Engineer: The target is a phosphatidylethanolamine-binding protein from hard ticks (Ixodidae).

Target sequence: MATTEVGQKPAPQRSKSPATSPPPTKSLSAATLGAMEALVPDVIPKPAKQVLAVKFKNGVEAHMGNTLTCDQTSAAPESISFKGPSSAFYTVVMVDPDAPSRSSARLRYWRHWLVLNVPNSCDVKAGDTVTQYAGPSPPKGTGPHRYALIVYSQGTNRITERDASVPDARGMFNLNHFVTQNKLGDPLAVNYFVCERS

Starting minibinder sequence: QSKYTVSRINFSASAEEQLAQFRELLAEVRANPVLMSDEAVRKLADDLQEVLSAEEPDKDAAEPGLFFALDAVEESERRNA

Modelled complex:
Amino acid sequence: MATTEVGQKPAPQRSKSPATSPPPTKSLSAATLGAMEALVPDVIPKPAKQVLAVKFKNGVEAHMGNTLTCDQTSAAPESISFKGPSSAFYTVVMVDPDAPSRSSARLRYWRHWLVLNVPNSCDVKAGDTVTQYAGPSPPKGTGPHRYALIVYSQGTNRITERDASVPDARGMFNLNHFVTQNKLGDPLAVNYFVCERS
Amino acid sequence: QSKYTVSRINFSASAEEQLAQFRELLAEVRANPVLMSDEAVRKLADDLQEVLSAEEPDKDAAEPGLFFALDAVEESERRNA
């Protein structure tokens, strides 16, 4: 059966009121919205409507600003989870806005992870990794650094590594330019944790 | 203006080549006594030296250290200009 669209924006599927449509999710709690404000405007222009579920090894999770160790987060998350249209592809990014320190962020952003074309199943390994995950390793004595994980919707279009135009160096990554150039819009889901080396 | 800049690094090169370039640039910083008298520069240069001296250094662990050390160098040069 012909699913027509290749390289074009497919029309949203209009199914007649399937019972599989979930009820509207309640709005985020005041505490969660407050925690997201810690990323505004440094990382995101306004609070996202979803918290990205992020699980690292050994049952460790990001919980909107909790403190995690470099060791706990040394490997990429074992899973992430978010909700979005099944026909869309997603971009996953992890950035540190606080380079070299939160009080003097002259090297913002440090790009720790970037994966294109992640399917709606949230299977990040099925996407195209442009920046291999590098866990937090902030220099000693620079204070706590935030590590934000952001998911953007690509709509129905895949993005090639070449068209994404991501610089080879990780430092001073212009996140807003990347988002605008790739037509990613506002973040779909966000989470963050804090890490420091003393 | 500063000769201690990340633009000297070929980030498209292999990890081994990048690490060699990190070592070379760090050695130039450490050879400059004015820069090493600055506490922020010295601390960050020493931290980076420790990472680069590991038995099997990790380029992804060292790269932030290089950027932070060179940022401190730039600030030091601005103060002493």
């Amino acid at each position: 059966m012909a699913t027509t669209e290749v390289g074009q924006k497919p029309a949203p599927q209009r199914s007649k009121s399937p019972a599989t449509s979930p009820p509207p999710t309640k709005s985020l709690s005041a505490a969660t919205l407050g925690a997201m404000e810690a990323l505004v405007p440094d990382v995101i222009p306004k609070p996202a409507k979803q918290v990205l579920a992020v699980k690292f090894k050994n049952g460790v999770e990001a919980h909107m600003g909790n403190t995690l160790t470099c060791d706990q987060t040394s490997a990429a998350p074992e899973s992430i989870s978010f909700k979005g249209p099944s026909s869309a592809f997603y971009t996953v990014v992890m950035v540190d806005p606080d380079a070299p320190s939160r009080s003097s962020a002259r090297l913002r952003y440090w790009r720790h992870w970037l994966v294109l074309n992640v399917p709606n199943s949230c299977d990040v390994k099925a996407g195209d990794t442009v920046t291999q995950y590098a866990g937090p390793s902030p220099p000693k004595g620079t204070g706590p650094h935030r590590y934000a994980l952001i998911v953007y919707s690509q709509g129905t279009n895949r993005i090639t590594e070449r068209d994404a135009s991501v610089p080879d160096a990780r430092g001073m990554f212009n996140l807003n330019h990347f988002v605008t150039q790739n037509k990613l819009g506002d973040p779909l889901a966000v989470n963050y944790f804090v890490c420091e080396r003393s | 203006q500063s000769k201690y800049t990340v633009s000297r690094i070929n980030f498209s090169a292999s990890a081994e080549e990048q690490l060699a370039q990190f070592r070379e640039l760090l050695a130039e910083v450490r050879a400059n006594p004015v820069l090493m008298s600055d506490e922020a520069v010295r601390k960050l240069a020493d931290d980076l030296q420790e990472v680069l001296s590991a038995e099997e250094p990790d380029k992804d662990a060292a790269e932030p250290g290089l950027f932070f050390a060179l940022d401190a160098v730039e600030e030091s040069e601005r103060r002493n200009a």

Analyst: Every structure and every effect on binding discussed here is a computed prediction, not a measurement.

Engineer: The first mutant is E50Y. Glu50, in the binder's third helix, only grazes the target's Lys140. Is the change likely to make the binder stickier?

Analyst: No, it is predicted to be less sticky. The mutant has no reliable placement on the target, so the tyrosine's contacts are unknown. A negative charge near Lys140 may help even without close contact, and tyrosine gives that up.

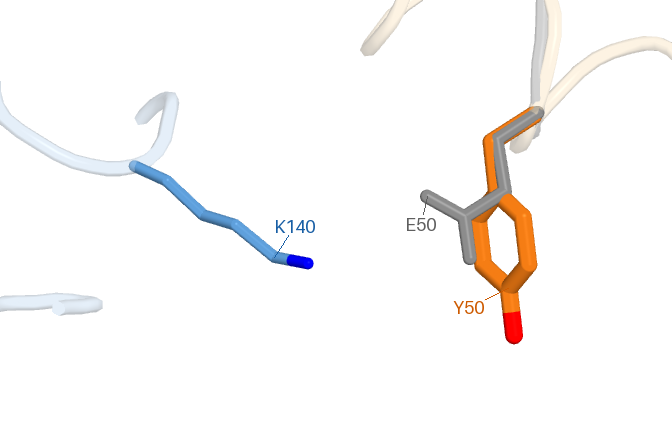
E50Y laid onto the earlier design's pose, with the old side chain in gray, the new one in orange and the target's Lys140 in blue. Dashes in these pictures mark polar contacts in a single prediction; the description keeps to bonds found in a majority of the models.

Engineer: Glu75, in the binder's fourth helix, rests against the target's Arg106 and forms a salt bridge with it. Is binding enhanced by E75P?

Analyst: No, predicted binding is diminished relative to the starting design, and how this mutant sits is uncertain. Proline cannot form the salt bridge, and it lacks the backbone amide hydrogen that a helix uses for hydrogen bonding. Either could account for the loss.

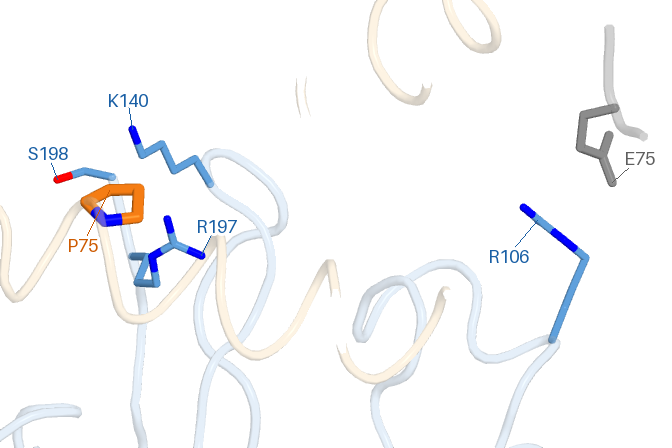
E75P overlaid on the earlier design's pose, with the target's Arg106, Lys140, Arg197 and Ser198.

Engineer: In the same helix, the binder's Phe68 nestles among the target's Ala99, Pro100, Leu107, Pro139 and His145. Does F68I lose or gain affinity?

Analyst: It loses predicted affinity, and no dependable binding arrangement emerges. Isoleucine is still hydrophobic, but it is shorter and branches next to the backbone. It probably cannot fill this largely nonpolar pocket as the flat ring does.

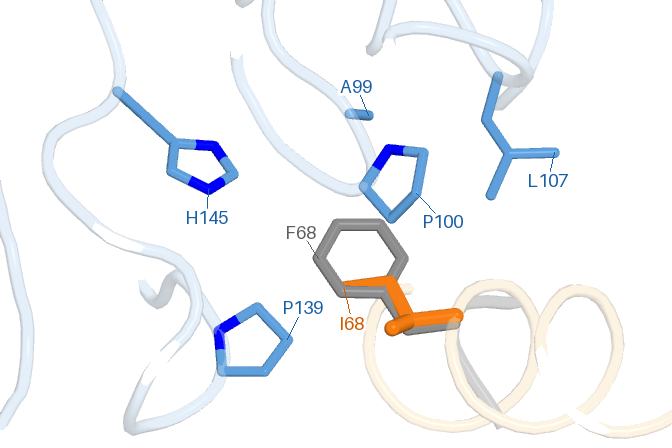
F68I superimposed on the earlier design's pose, with the target's Ala99, Pro100, Leu107, Pro139 and His145.

Engineer: Phe11, in a binder loop, lies against the target's Asp168 and Ala169. Does F11K reduce affinity?

Analyst: Yes, computed affinity decreases, and the complex is too uncertain to read contacts from. Lysine might look like a partner for Asp168, but the result suggests that the ring's broad packing surface is worth more here than a positive charge.

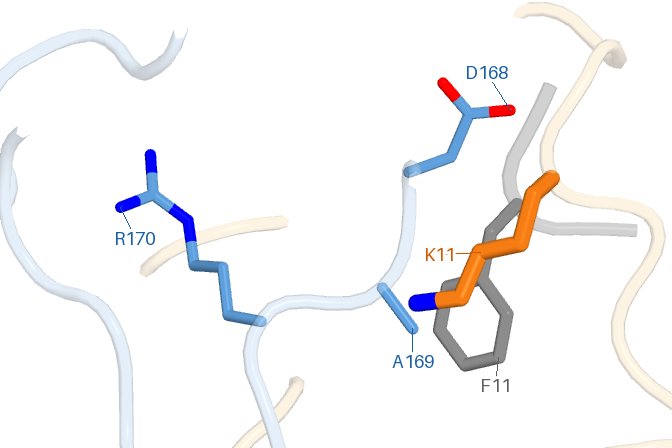
F11K laid onto the earlier design's pose, with the target's Asp168, Ala169 and Arg170.

Engineer: Arg42, in the binder's third helix, has no consistent contact with the target. Does R42E compromise binding?

Analyst: Yes, it is predicted to, so the starting design remains the best design so far. The mutant has no convincing position on the target, and contacts don't explain the loss. Reversing the charge might disturb the binder's own electrostatic balance.

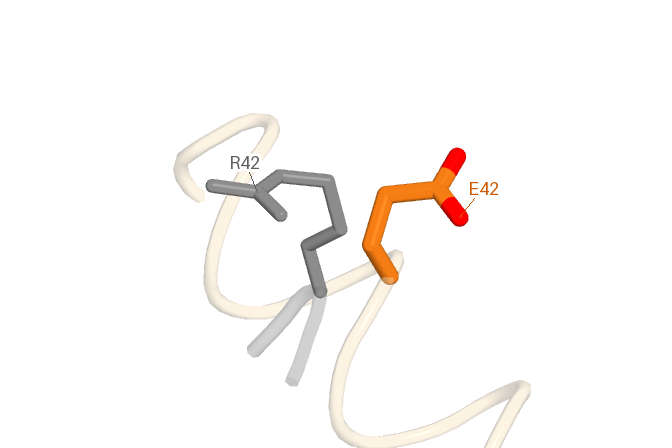
R42E overlaid on the earlier design's pose, with no target residue near enough to draw.

Engineer: Val34, in the binder's second helix, also lacks a lasting contact with the target. Is V34A likely to make the binder stickier?

Analyst: Yes, it is predicted to be far stickier, and V34A is carried forward in the best design so far. Ala34 doesn't engage the target either, but contacts appear elsewhere. The binder's Asp47 forms a salt bridge with the target's Arg197, and the binder's Phe68 now also meets the target's Trp110 and Thr142. The smaller, helix-friendly alanine may let the helices settle differently, though nothing at position 34 directly explains the gain.

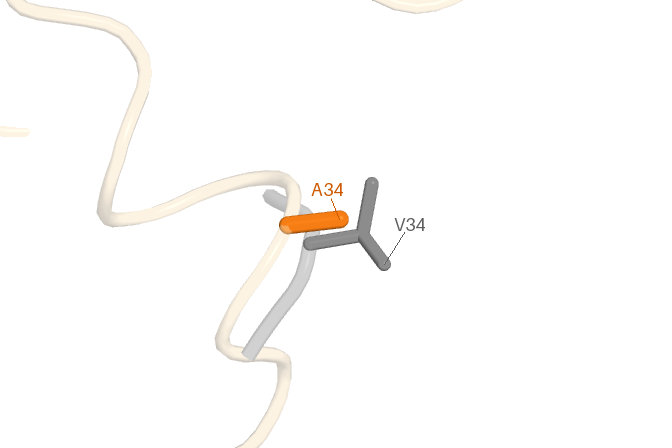
V34A in close-up, with no target residue near enough to draw.

Engineer: With V34A in place, the binder's Phe68 touches the target's Ala99, Pro100, Leu107, Trp110, Pro139, Thr142 and His145. Is binding enhanced by F68W?

Analyst: No, modelled binding is diminished, so Phe68 stays. Tryptophan occupies the same pocket but loses touch with Trp110 and Thr142. The binder's Asp47 also parts from the target's Lys140 and Arg197, and the binder's Glu50 loses a salt bridge to Lys140. The larger ring may shift the binder enough to loosen its third helix from the target. Taken with isoleucine, this suggests a pocket that selects for shape as well as hydrophobicity.

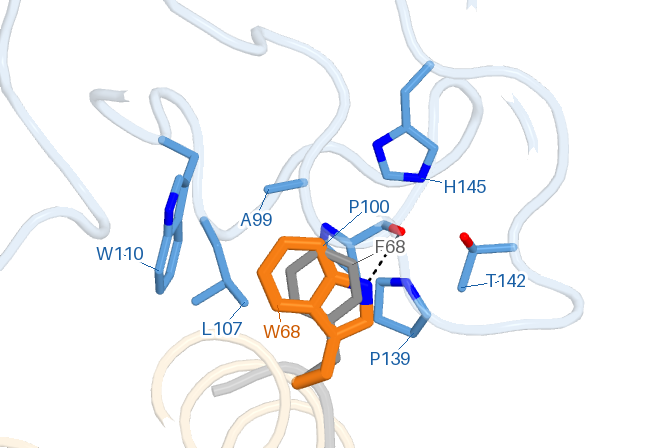
F68W with the target's Ala99, Pro100, Leu107, Trp110, Pro139, Thr142 and His145.

Engineer: Pro64, in the binder's fourth helix, sits against the target's Trp110. Does P64K lose or gain affinity relative to the best design so far?

Analyst: It gains a great deal of predicted affinity, making V34A+P64K the best design so far. Lys64 keeps the Trp110 contact and adds a hydrogen bond to the target's Ser137. The binder's Phe67 picks up the target's Leu107 and Ala169. Meanwhile, the binder's Leu44 leaves the target's Pro139, and the binder's Asp47 leaves Lys140 and Arg197, so those third-helix contacts appear dispensable. Lysine plausibly suits the site because its hydrocarbon stem can lie along the tryptophan while its amine reaches a polar partner. Removing proline may also help the helix.

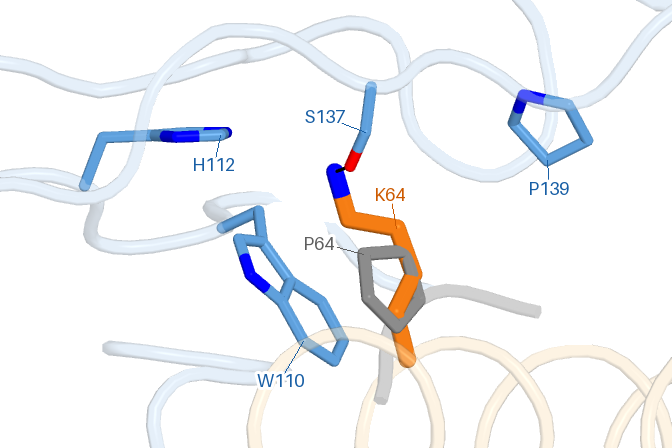
P64K with the target's Trp110, His112, Ser137 and Pro139.

Engineer: Next door, the binder's Glu63 leans on the target's Trp110 and Arg170 and hydrogen-bonds to the backbone of Arg170. Does E63D reduce affinity?

Analyst: Yes, expected affinity falls below that of V34A+P64K. Asp63 still touches Trp110 but loses Arg170, including the hydrogen bond. The charge is the same and the side chain is one methylene shorter, so reach is the likely problem.

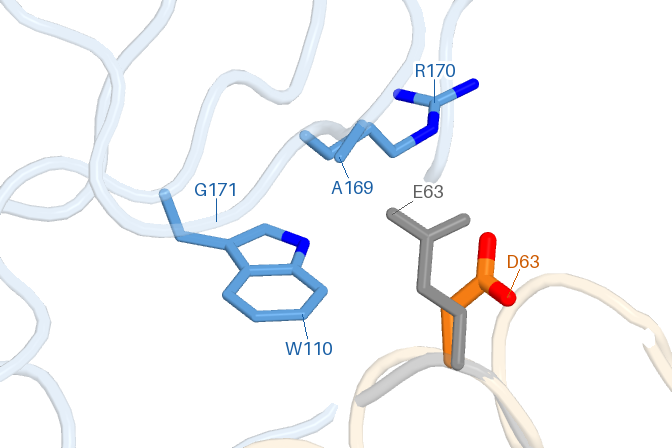
E63D with the target's Trp110, Ala169, Arg170 and Gly171.

Engineer: The binder's Lys64 contacts the target's Trp110 and hydrogen-bonds to its Ser137. Does K64T compromise binding?

Analyst: Yes, predicted binding suffers badly. Thr64 retains Trp110 but makes no bond to Ser137, and the binder's Phe67 loses the target's Ala169. Threonine's hydroxyl probably sits too near the backbone to span the gap, and its branched shape is a poor fit for a helix.

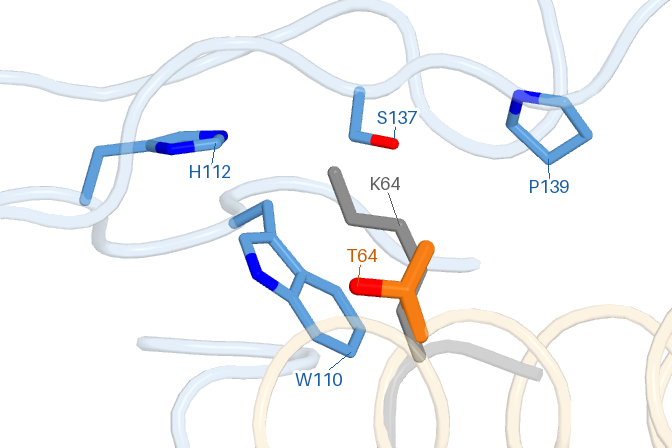
K64T with the target's Trp110, His112, Ser137 and Pro139.

Engineer: E63F replaces the binder glutamate that touches the target's Trp110 and bonds to the backbone of its Arg170. Is that likely to make the binder stickier?

Analyst: No, it is predicted to be far less sticky. Phe63 meets Trp110 but not Arg170. The binder's Phe11 and Ser12 lose their hold on the target loop at Asp168 and Ala169, while the binder's Leu44 meets the target's Pro139, and the binder's Asp47 meets Pro139 and Lys140. A phenyl ring cannot replace the hydrogen bond, and the binder may tilt away from that loop toward contacts that don't compensate.

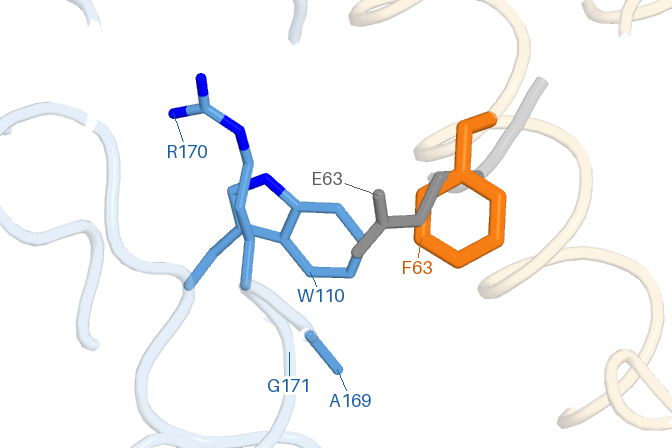
E63F with the target's Trp110, Ala169, Arg170 and Gly171.

Engineer: Ala81, at the binder's C-terminus, has no regular contact with the target. Is binding enhanced by A81Q?

Analyst: No, computed binding is essentially unaltered, and the change is not kept. Gln81 finds no stable partner on the target either, probably because this end of the chain lies outside the interface.

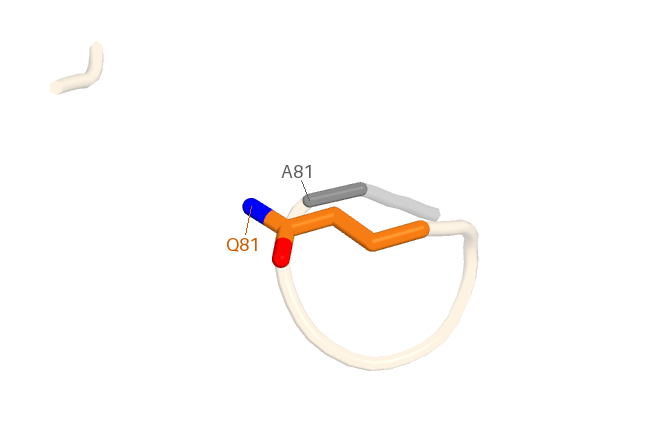
A81Q in close-up, with no target residue close enough to show.

Engineer: Back in the binder's loop, Phe11 still lies against the target's Asp168 and Ala169. Does F11M lose or gain affinity?

Analyst: It loses a great deal of predicted affinity. Met11 keeps Ala169 but not Asp168, and the binder's Phe67 also slips off Ala169. Both methionine and lysine put a flexible chain in place of a rigid ring, which suggests that a flat face fits this target loop better.

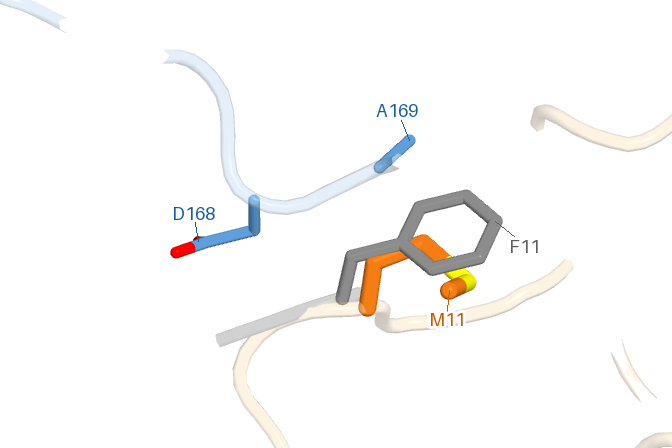
F11M with the target's Asp168 and Ala169.

Engineer: Asp60, in the binder's fourth helix, forms a salt bridge with the target's Arg170. Does D60I reduce affinity?

Analyst: Yes, modelled affinity drops sharply. The mutant cannot be placed with confidence, so isoleucine's contacts are unknown. A nonpolar side chain cannot pair with arginine's charge, and losing that pairing is the likeliest cause.

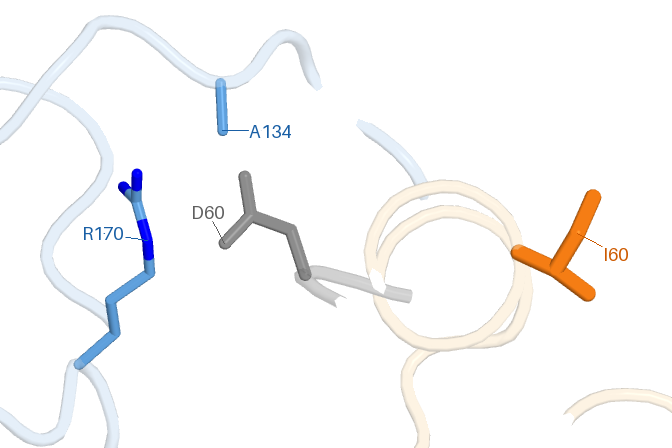
D60I laid onto the earlier design's pose, with the target's Ala134 and Arg170.

Engineer: K64S replaces the binder lysine that spans the target's Trp110 and Ser137. Does it compromise binding relative to the best design so far?

Analyst: Yes, binding is predicted to weaken. Like threonine, serine keeps Trp110 but misses Ser137. The binder's Phe67 loses the target's Ala169, and the binder's Phe68 loses Trp110. Serine is unbranched and still falls short, so lysine's advantage probably involves its length or charge, beyond simply replacing proline.

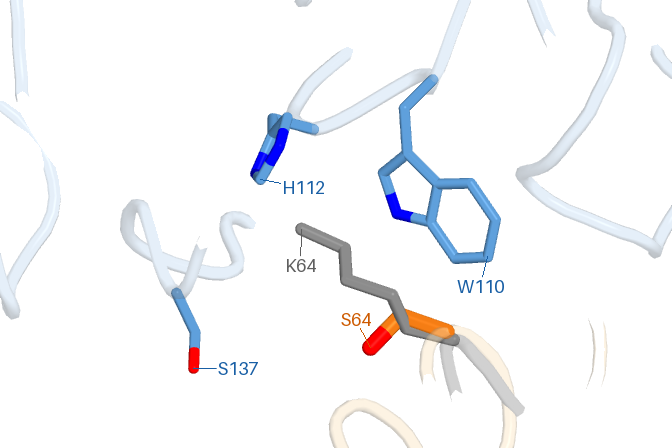
K64S with the target's Trp110, His112 and Ser137.

Engineer: Which design comes out best overall?

Analyst: V34A+P64K, which is predicted to bind far better than the starting design, with a confidently modelled interface.

Its sequence: QSKYTVSRINFSASAEEQLAQFRELLAEVRANPALMSDEAVRKLADDLQEVLSAEEPDKDAAEKGLFFALDAVEESERRNA

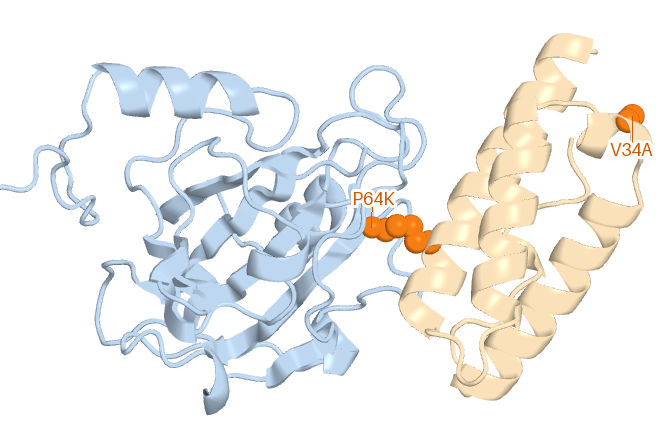
The whole final complex, with the target in pale blue, the binder in pale orange and the changed side chains, Ala34 and Lys64, as orange spheres.

Engineer: What does this target want from a binder?

Analyst: The predictions favor an interface carried by the binder's fourth helix, with aromatic residues in the middle and acidic ones on either side. Phe68 fits among the target's Ala99, Pro100, Leu107, Trp110 and Pro139, while Phe67 covers the target's Leu107, Trp110, Ala169 and Gly171. Binder position 64 does best with lysine, long enough to lie on Trp110 and bond to Ser137.

On one side, the target's Arg170 takes a salt bridge from the binder's Asp60 and a backbone hydrogen bond from Glu63, which seems to need glutamate's full length. On the other, the target's Arg106 pairs with the binder's Asp71 and Glu75. A binder loop adds the ring of Phe11 against the target's Asp168 and Ala169, and a hydrogen bond from Ser12 to Asp168. The roles of Ser12, Phe67 and Asp71 rest on modelled contacts alone, since no mutant changes them.

The predictions disfavor removing the acids at binder positions 50, 60, 63 and 75, shortening 63 or 64, and trading Phe11 or Phe68 even for the other hydrophobic residues tried. They also favor alanine over valine at 34 and arginine over glutamate at 42, so a position without target contacts should not be assumed neutral.